Q: The target is quinol monooxygenase YgiN from Actinomycetes, and the binder is a nanobody.
Target sequence: MTLCHPPLTGAEIAIIGQGVIDESRRADLMERLEVLRRIAADEPGTLAWQWYCDLKDPSVLCVYELYSDREALDLHREHVLHLLPGVGECFSTPIAPRRVRPMASRA
Starting nanobody, numbered straight along the chain: QVQLVESGGGLVQAGGSLRLSCAASGFPYSNYILYWYRQAPGKEREWVAAIITKSGRTEYADSVKGRFTISRDNAKNTVYLQMNSLKPEDTAVYYCYVFEDEDYWGQGTQVTVSA

Structure prediction before any mutation:
Amino acid sequence: MTLCHPPLTGAEIAIIGQGVIDESRRADLMERLEVLRRIAADEPGTLAWQWYCDLKDPSVLCVYELYSDREALDLHREHVLHLLPGVGECFSTPIAPRRVRPMASRA
Amino acid sequence: QVQLVESGGGLVQAGGSLRLSCAASGFPYSNYILYWYRQAPGKEREWVAAIITKSGRTEYADSVKGRFTISRDNAKNTVYLQMNSLKPEDTAVYYCYVFEDEDYWGQGTQVTVSA
Repeated sequence: MTLCHPPLTGAEIAIIGQGVIDESRRADLMERLEVLRRIAADEPGTLAWQWYCDLKDPSVLCVYELYSDREALDLHREHVLHLLPGVGECFSTPIAPRRVRPMASRA
Repeated sequence: QVQLVESGGGLVQAGGSLRLSCAASGFPYSNYILYWYRQAPGKEREWVAAIITKSGRTEYADSVKGRFTISRDNAKNTVYLQMNSLKPEDTAVYYCYVFEDEDYWGQGTQVTVSA
């Protein structure tokens, strides 16, 4: 069985979280997310950048982002700083993302 | 024990200036984004400005561009919001906010702009 991406090194930072979409702004949110996705796709240190709808409640948006290290995360944040407030305004319950790392330390 | 403490609010006449401070302590990271939000009575919190503490890169809401300036003092771990040409619609409680491993909000400082 082949994994979808290389094994993690242990230096990675992932962001996971969820928020509730303001339905009156859903179309605007989708346009903004596409801009963010294109930026993320051009960043060598952004290993995954995924946004999902909850299976039971399509107004719940879930996020998964994976960065090769803290510097990669910081670079992404620099690239998108001017876009983040507009994304946040599209939620009725703000995303409260968590920063996580692989359970295994590097060895 | 992460702390964000705002100060510098007060009463000022329209056209005046105030400088807000947000003193940050206890963060395990040296680089984070610090945001200023404001909330007028009966309204939702509204983003005002942001700064990346390491690079100094800043962004502003359209309603405050050209009037407000966010800056930092690395030696004091303090971020400032210089508010010039204040208008009555700038009246609000101003909060600093940092998102890292969780949401960190200050207690807020009141700014009141009289006509």
No measured affinities lie behind what follows: the structures and the outcomes are all computed predictions. The first mutant is N31H. The parent's Asn31, in CDR1, hydrogen-bonds to the target's Arg70 through its backbone and also hydrogen-bonds to the target's Asp74. Is the N31H variant a stronger binder?

A: No, it is predicted to be weaker. The model gives His31 no reliable placement, so its contacts can't be read. A plausible reason is that the bulkier ring fits less well where compact Asn31 met Asp74. The parent stays as it was.

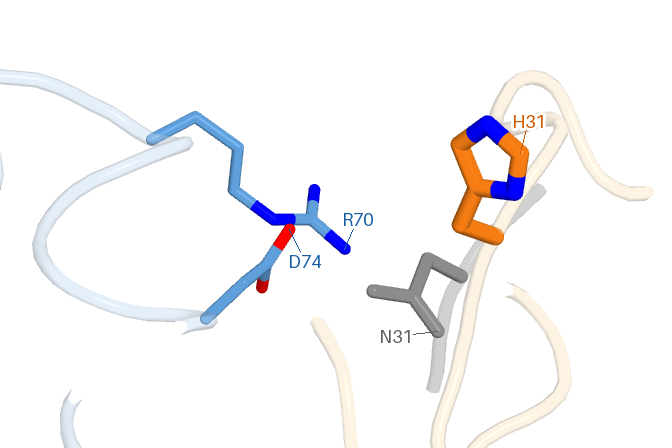
Close-up of N31H, with the old side chain in gray, the new one in orange and the target's Arg70 and Asp74 in blue. Throughout, dashed lines are the polar contacts of just the one model drawn; the discussion ignores those that don't recur across predictions.

Q: Next is Y29I, also in CDR1. Tyr29 lies against the target's Arg70. Tell me what Y29I does to affinity for the target.

A: It is predicted to lower it, and by a large margin. Again the new residue can't be placed with confidence. Isoleucine has no aromatic ring to lay against a charged arginine, which may be what is missed. Tyr29 stays.

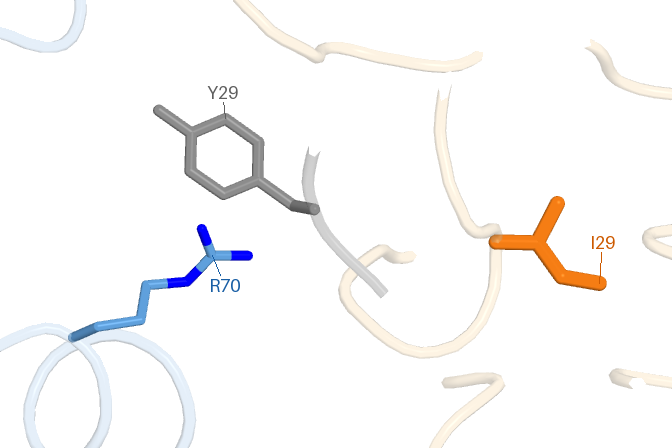
Close-up of Y29I, the variant laid onto the earlier design's pose, with the target's Arg70.

Q: Now I33L. Ile33, in CDR1, rests on the target's Arg77 and Leu81. How would you characterise the impact of I33L on the bound state?

A: The bound state is predicted to be stabilised, so Leu33 joins the parent. Leu33 itself touches only Arg77, but its neighbours shift: Ile52 now reaches Arg77 too, and Arg57 forms a salt bridge with the target's Glu78 while losing its hydrogen bond to His82. The two side chains are equally greasy and differ only in shape, so the gain probably comes from how the surrounding residues settle.

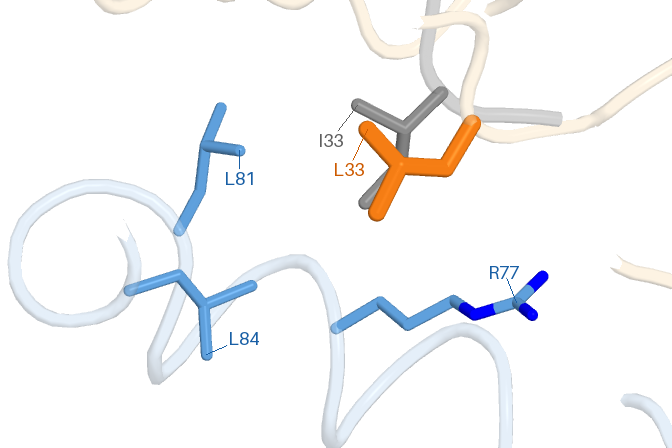
Close-up of I33L, with the target's Arg77, Leu81 and Leu84.

Q: Back to position 31 with N31T. In the current parent, Asn31 keeps its backbone hydrogen bond to the target's Arg70. Is the N31T variant a stronger binder?

A: No, it is predicted to be a far weaker one. Thr31 has no trustworthy position in the model. Threonine is polar and small, so neither polarity nor bulk alone accounts for the drop, and the contacts don't explain it. Asn31 stays.

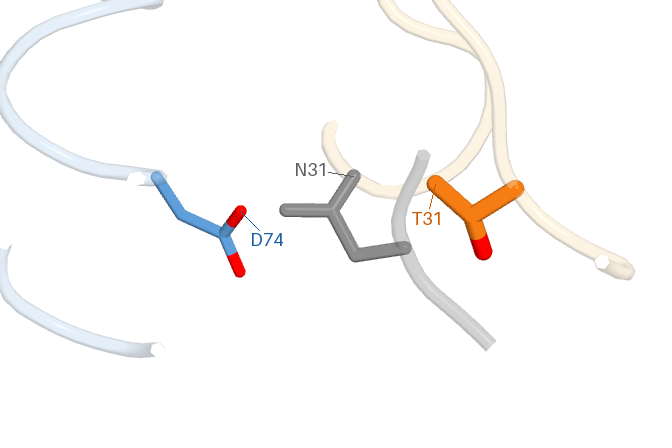
Close-up of N31T, with the target's Asp74.

Q: The next mutant is Y32R, one residue along in CDR1. Tyr32 only grazes the target's Arg70. Tell me what Y32R does to affinity.

A: The prediction is that it lowers it sharply. No dependable pose emerges for Arg32. The likely trouble is charge: this change brings a positive side chain towards a target surface that already holds Arg70, Arg77 and Arg99. The parent keeps Tyr32.

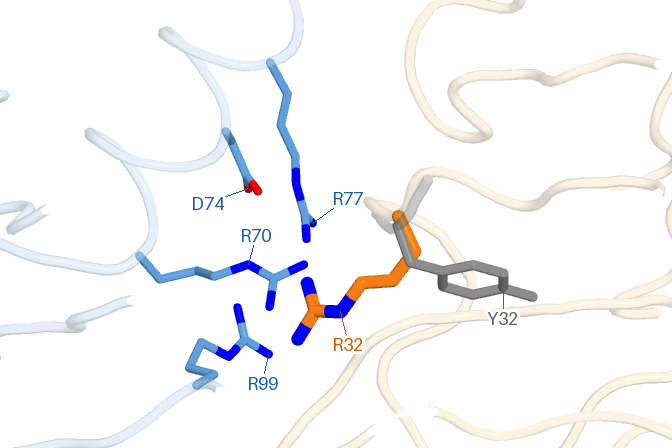
Close-up of Y32R, the variant laid onto the earlier design's pose, with the target's Arg70, Asp74, Arg77 and Arg99.

Q: Then R57N, in CDR2. Arg57 is devoted to the target's Glu78: it lies against it, forms a salt bridge with it and hydrogen-bonds to its backbone. How would you characterise the impact of R57N on the bound state?

A: The bound state is predicted to be stabilised, and Asn57 is carried forward. What remains is a single hydrogen bond from Asn57 to Glu78. On paper that is fewer contacts, so the list doesn't explain the gain; perhaps a short polar side chain meets Glu78 at less cost than a long, flexible one.

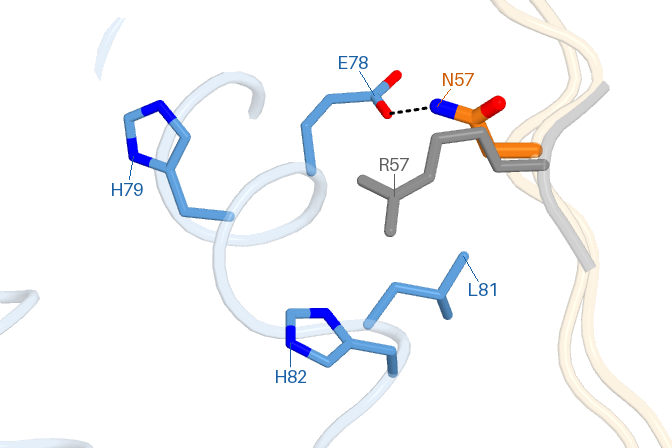
Close-up of R57N, with the target's Glu78, His79, Leu81 and His82.

Q: Now CDR3, with F99L. In the parent, which now has Leu33 and Asn57, Phe99 covers the target's Ile15, Pro97, Arg98 and Arg99, and its backbone hydrogen-bonds to Arg77. Is the F99L variant a stronger binder?

A: No, a weaker one is predicted. Leu99 keeps the backbone bond and the contact with Pro97, but loses Ile15, Arg98 and Arg99. Glu100 gains a salt bridge with Arg99, while Leu33 lets go of Arg77. Leucine is greasy but smaller than phenylalanine and not aromatic, so it probably covers too little. Phe99 stays.

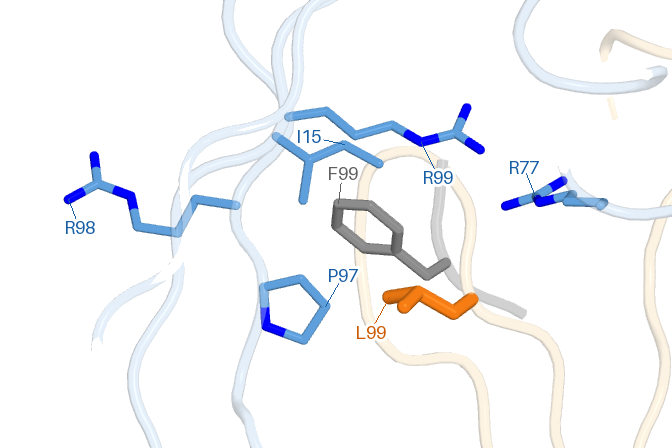
Close-up of F99L, with the target's Ile15, Arg77, Pro97, Arg98 and Arg99.

Q: Consider I52T in CDR2. Ile52 sits against the target's Arg77, Glu78 and Leu81. Tell me what I52T does to affinity for the target.

A: It is predicted to lower it greatly. Thr52 can't be placed reliably. Threonine is about as large but more polar, so a loss of greasy contact, notably with Leu81, is a reasonable guess. Ile52 stays.

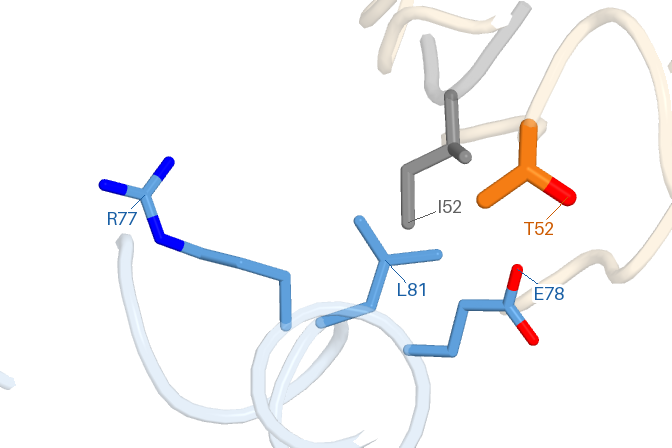
Close-up of I52T, with the target's Arg77, Glu78 and Leu81.

Q: L33I puts the starting residue back at position 33, now beside Asn57. Leu33 lies on the target's Arg77. How would you characterise the impact of L33I on the bound state?

A: The bound state is predicted to be strongly destabilised. Ile33 touches both Arg77 and Leu81, and Glu100 gains a salt bridge with Arg99, yet Ile52 loses Arg77 and Glu59 loses Pro85. This mirrors the earlier I33L change, and again suggests that the shape at 33 matters through its neighbours. Leu33 stays.

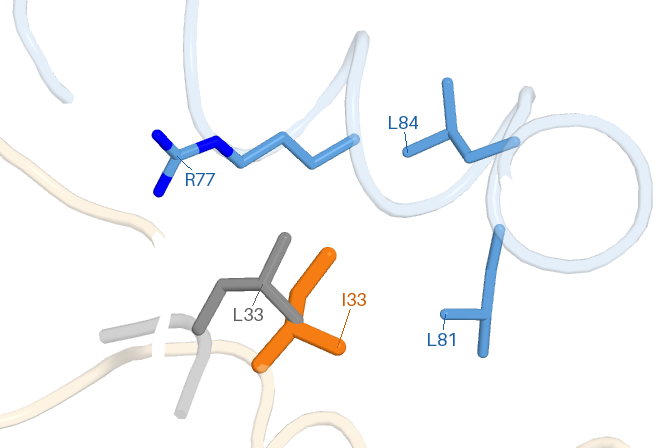
Close-up of L33I, with the target's Arg77, Leu81 and Leu84.

Q: Position 99 again, this time F99D. The parent's Phe99 still covers Ile15, Pro97, Arg98 and Arg99. Is the F99D variant a stronger binder?

A: No, it is predicted to be weaker. Asp99 forms a salt bridge with the target's Arg99, and its backbone hydrogen-bonds to Arg77 and Arg99. The new charge pairing apparently doesn't make up for the lost aromatic cover over Ile15 and Pro97. The parent is unchanged.

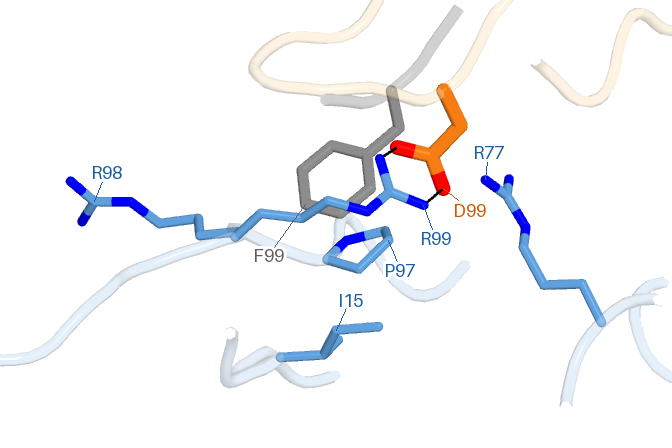
Close-up of F99D, with the target's Ile15, Arg77, Pro97, Arg98 and Arg99.

Q: S55K is in CDR2. Ser55 hydrogen-bonds to the target's Glu78. Tell me what S55K does to affinity.

A: A large drop is predicted. Lys55 does form a salt bridge with Glu78, but Asn57 loses its own hydrogen bond to that residue and Leu33 comes away from Arg77. The long side chain seems to gain its contact at its neighbours' expense. Ser55 stays.

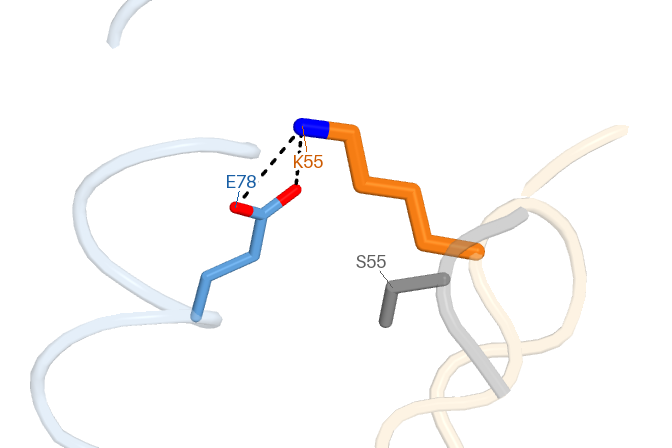
Close-up of S55K, with the target's Glu78.

Q: E59D keeps the charge but shortens the side chain. Glu59, in CDR2, lies along the target's Leu81, His82 and Pro85. How would you characterise the impact of E59D on the bound state?

A: The bound state is predicted to be strongly destabilised. Asp59 stays against His82 and hydrogen-bonds to it, but no longer reaches Leu81 or Pro85; Phe99 also loses Arg98. With the charge unchanged, the lost length is the likely cause. Glu59 stays.

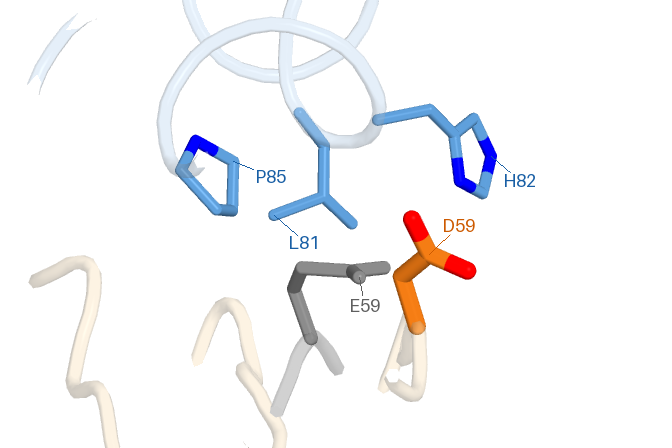
Close-up of E59D, with the target's Leu81, His82 and Pro85.

Q: F99S tries a small polar residue where Phe99 spreads over Ile15, Pro97, Arg98 and Arg99. Is the F99S variant a stronger binder?

A: No, the prediction is a weaker one. Ser99 makes backbone hydrogen bonds to the target's Arg77 and Arg99, but its side chain covers none of the old surface. That fits a need for bulk here. Phe99 stays.

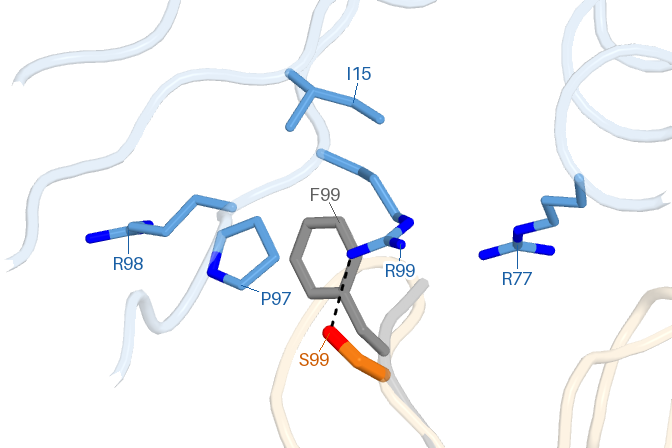
Close-up of F99S, with the target's Ile15, Arg77, Pro97, Arg98 and Arg99.

Q: And F99E, which sets a longer acid against the same target residues? Tell me what F99E does to affinity.

A: It is expected to lower it. Glu99 keeps the backbone bond to Arg77 and the contact with Pro97, and Glu100 gains a salt bridge with Arg99. Ile15, Arg98 and Arg99 lose their contact with residue 99, so missing aromatic cover is again the likely reason. The parent stands.

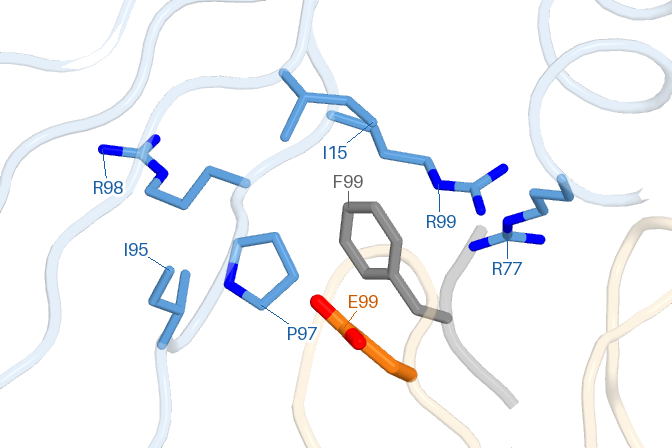
Close-up of F99E, with the target's Ile15, Arg77, Ile95, Pro97, Arg98 and Arg99.

Q: S55H returns to the serine that hydrogen-bonds to the target's Glu78. How would you characterise the impact of S55H on the bound state?

A: The bound state is predicted to be strongly destabilised. His55 has no settled position in the model. Like lysine, histidine is much larger than serine, so crowding is a fair suspicion. Ser55 stays.

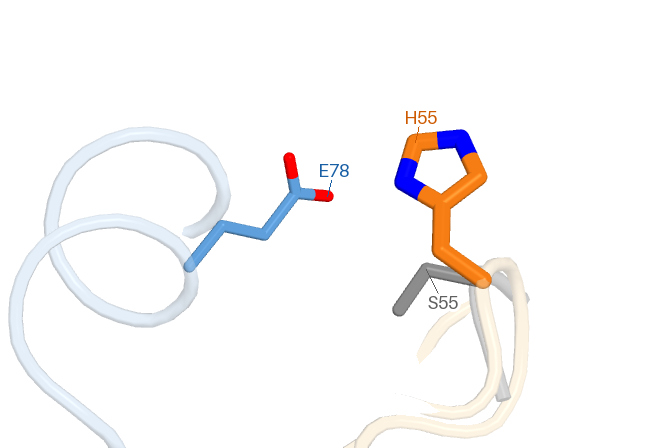
Close-up of S55H, with the target's Glu78.

Q: N57L replaces the polar Asn57, which hydrogen-bonds to the target's Glu78. Is the N57L variant a stronger binder?

A: No, it is predicted to be weaker. Leu57 still lies against Glu78 but can't hydrogen-bond through its side chain, and Ser55 loses its bond to Glu78 as well. A greasy group facing an acid is a poor match. Asn57 stays.

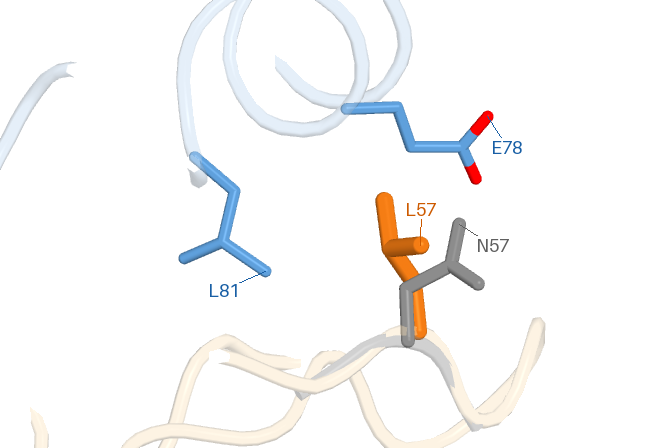
Close-up of N57L, with the target's Glu78 and Leu81.

Q: Y32V revisits Tyr32, which only brushes the target's Arg70. Tell me what Y32V does to affinity for the target.

A: It is predicted to leave it about unchanged, so the parent keeps Tyr32. Val32 touches Arg70 just as lightly, though Tyr29 loses its contact there. Side chain 32 probably contributes little, provided it brings no positive charge.

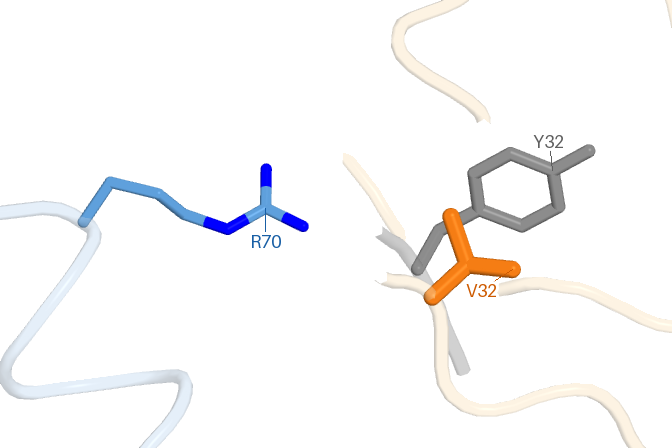
Close-up of Y32V, with the target's Arg70.

Q: K54R, in CDR2, swaps one positive residue for another. Lys54 has no steady contact with the target. How would you characterise the impact of K54R on the bound state?

A: The bound state is predicted to be stabilised, and Arg54 joins the parent. It lightly meets the target's Glu71 and Asp74, and the framework's Trp47 gains Leu84. A positive charge near two acids makes sense, but contacts this slight explain the gain only in part.

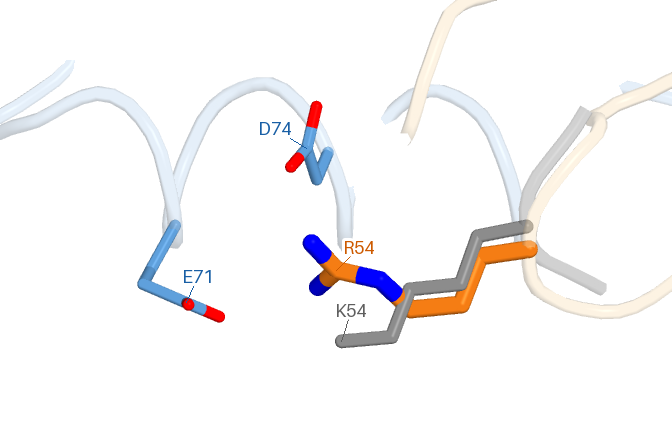
Close-up of K54R, with the target's Glu71 and Asp74.

Q: Which design is best overall?

A: The parent as it now stands, with I33L, R57N and K54R. It is predicted to bind far better than the starting nanobody.
Best design: QVQLVESGGGLVQAGGSLRLSCAASGFPYSNYLLYWYRQAPGKEREWVAAIITRSGNTEYADSVKGRFTISRDNAKNTVYLQMNSLKPEDTAVYYCYVFEDEDYWGQGTQVTVSA

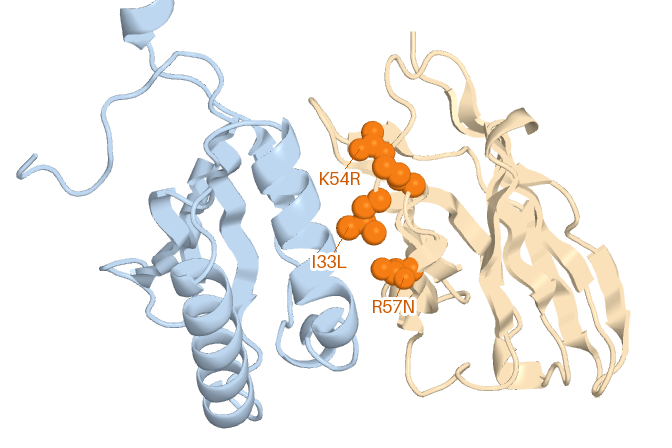
The whole final complex, with the target in pale blue, the binder in pale orange and the side chains that differ from the start as orange spheres.

Q: So what does this target want from a binder?

A: The predictions favor matching a surface of mixed character. Around the target's Glu78, they favor small or short polar side chains: serine at 55, where lysine and histidine both fare far worse, and asparagine at 57, ahead of arginine and leucine. A salt bridge to Glu78 is no guarantee of a gain.

Beside Arg77 and Leu81, they favor greasy residues of the right shape: leucine over isoleucine at 33, and isoleucine over threonine at 52. At 59, glutamate's length matters as well as its charge.

Over Ile15, Pro97 and the neighbouring arginines, they favor phenylalanine at 99. Leucine, serine and both acids all fall short, though no other aromatic was tried. Near Arg70, tyrosine at 29 and asparagine at 31 are best kept, while 32 tolerates valine but not arginine. Arginine at 54 suits the nearby acids, if only through light contacts. Glu100 forms salt bridges with Arg70 and Arg77 in the final model, but no change tests it.

What to avoid is extra positive charge by the target's arginines, bulk at 55, and trading Phe99's broad cover for a single charged contact.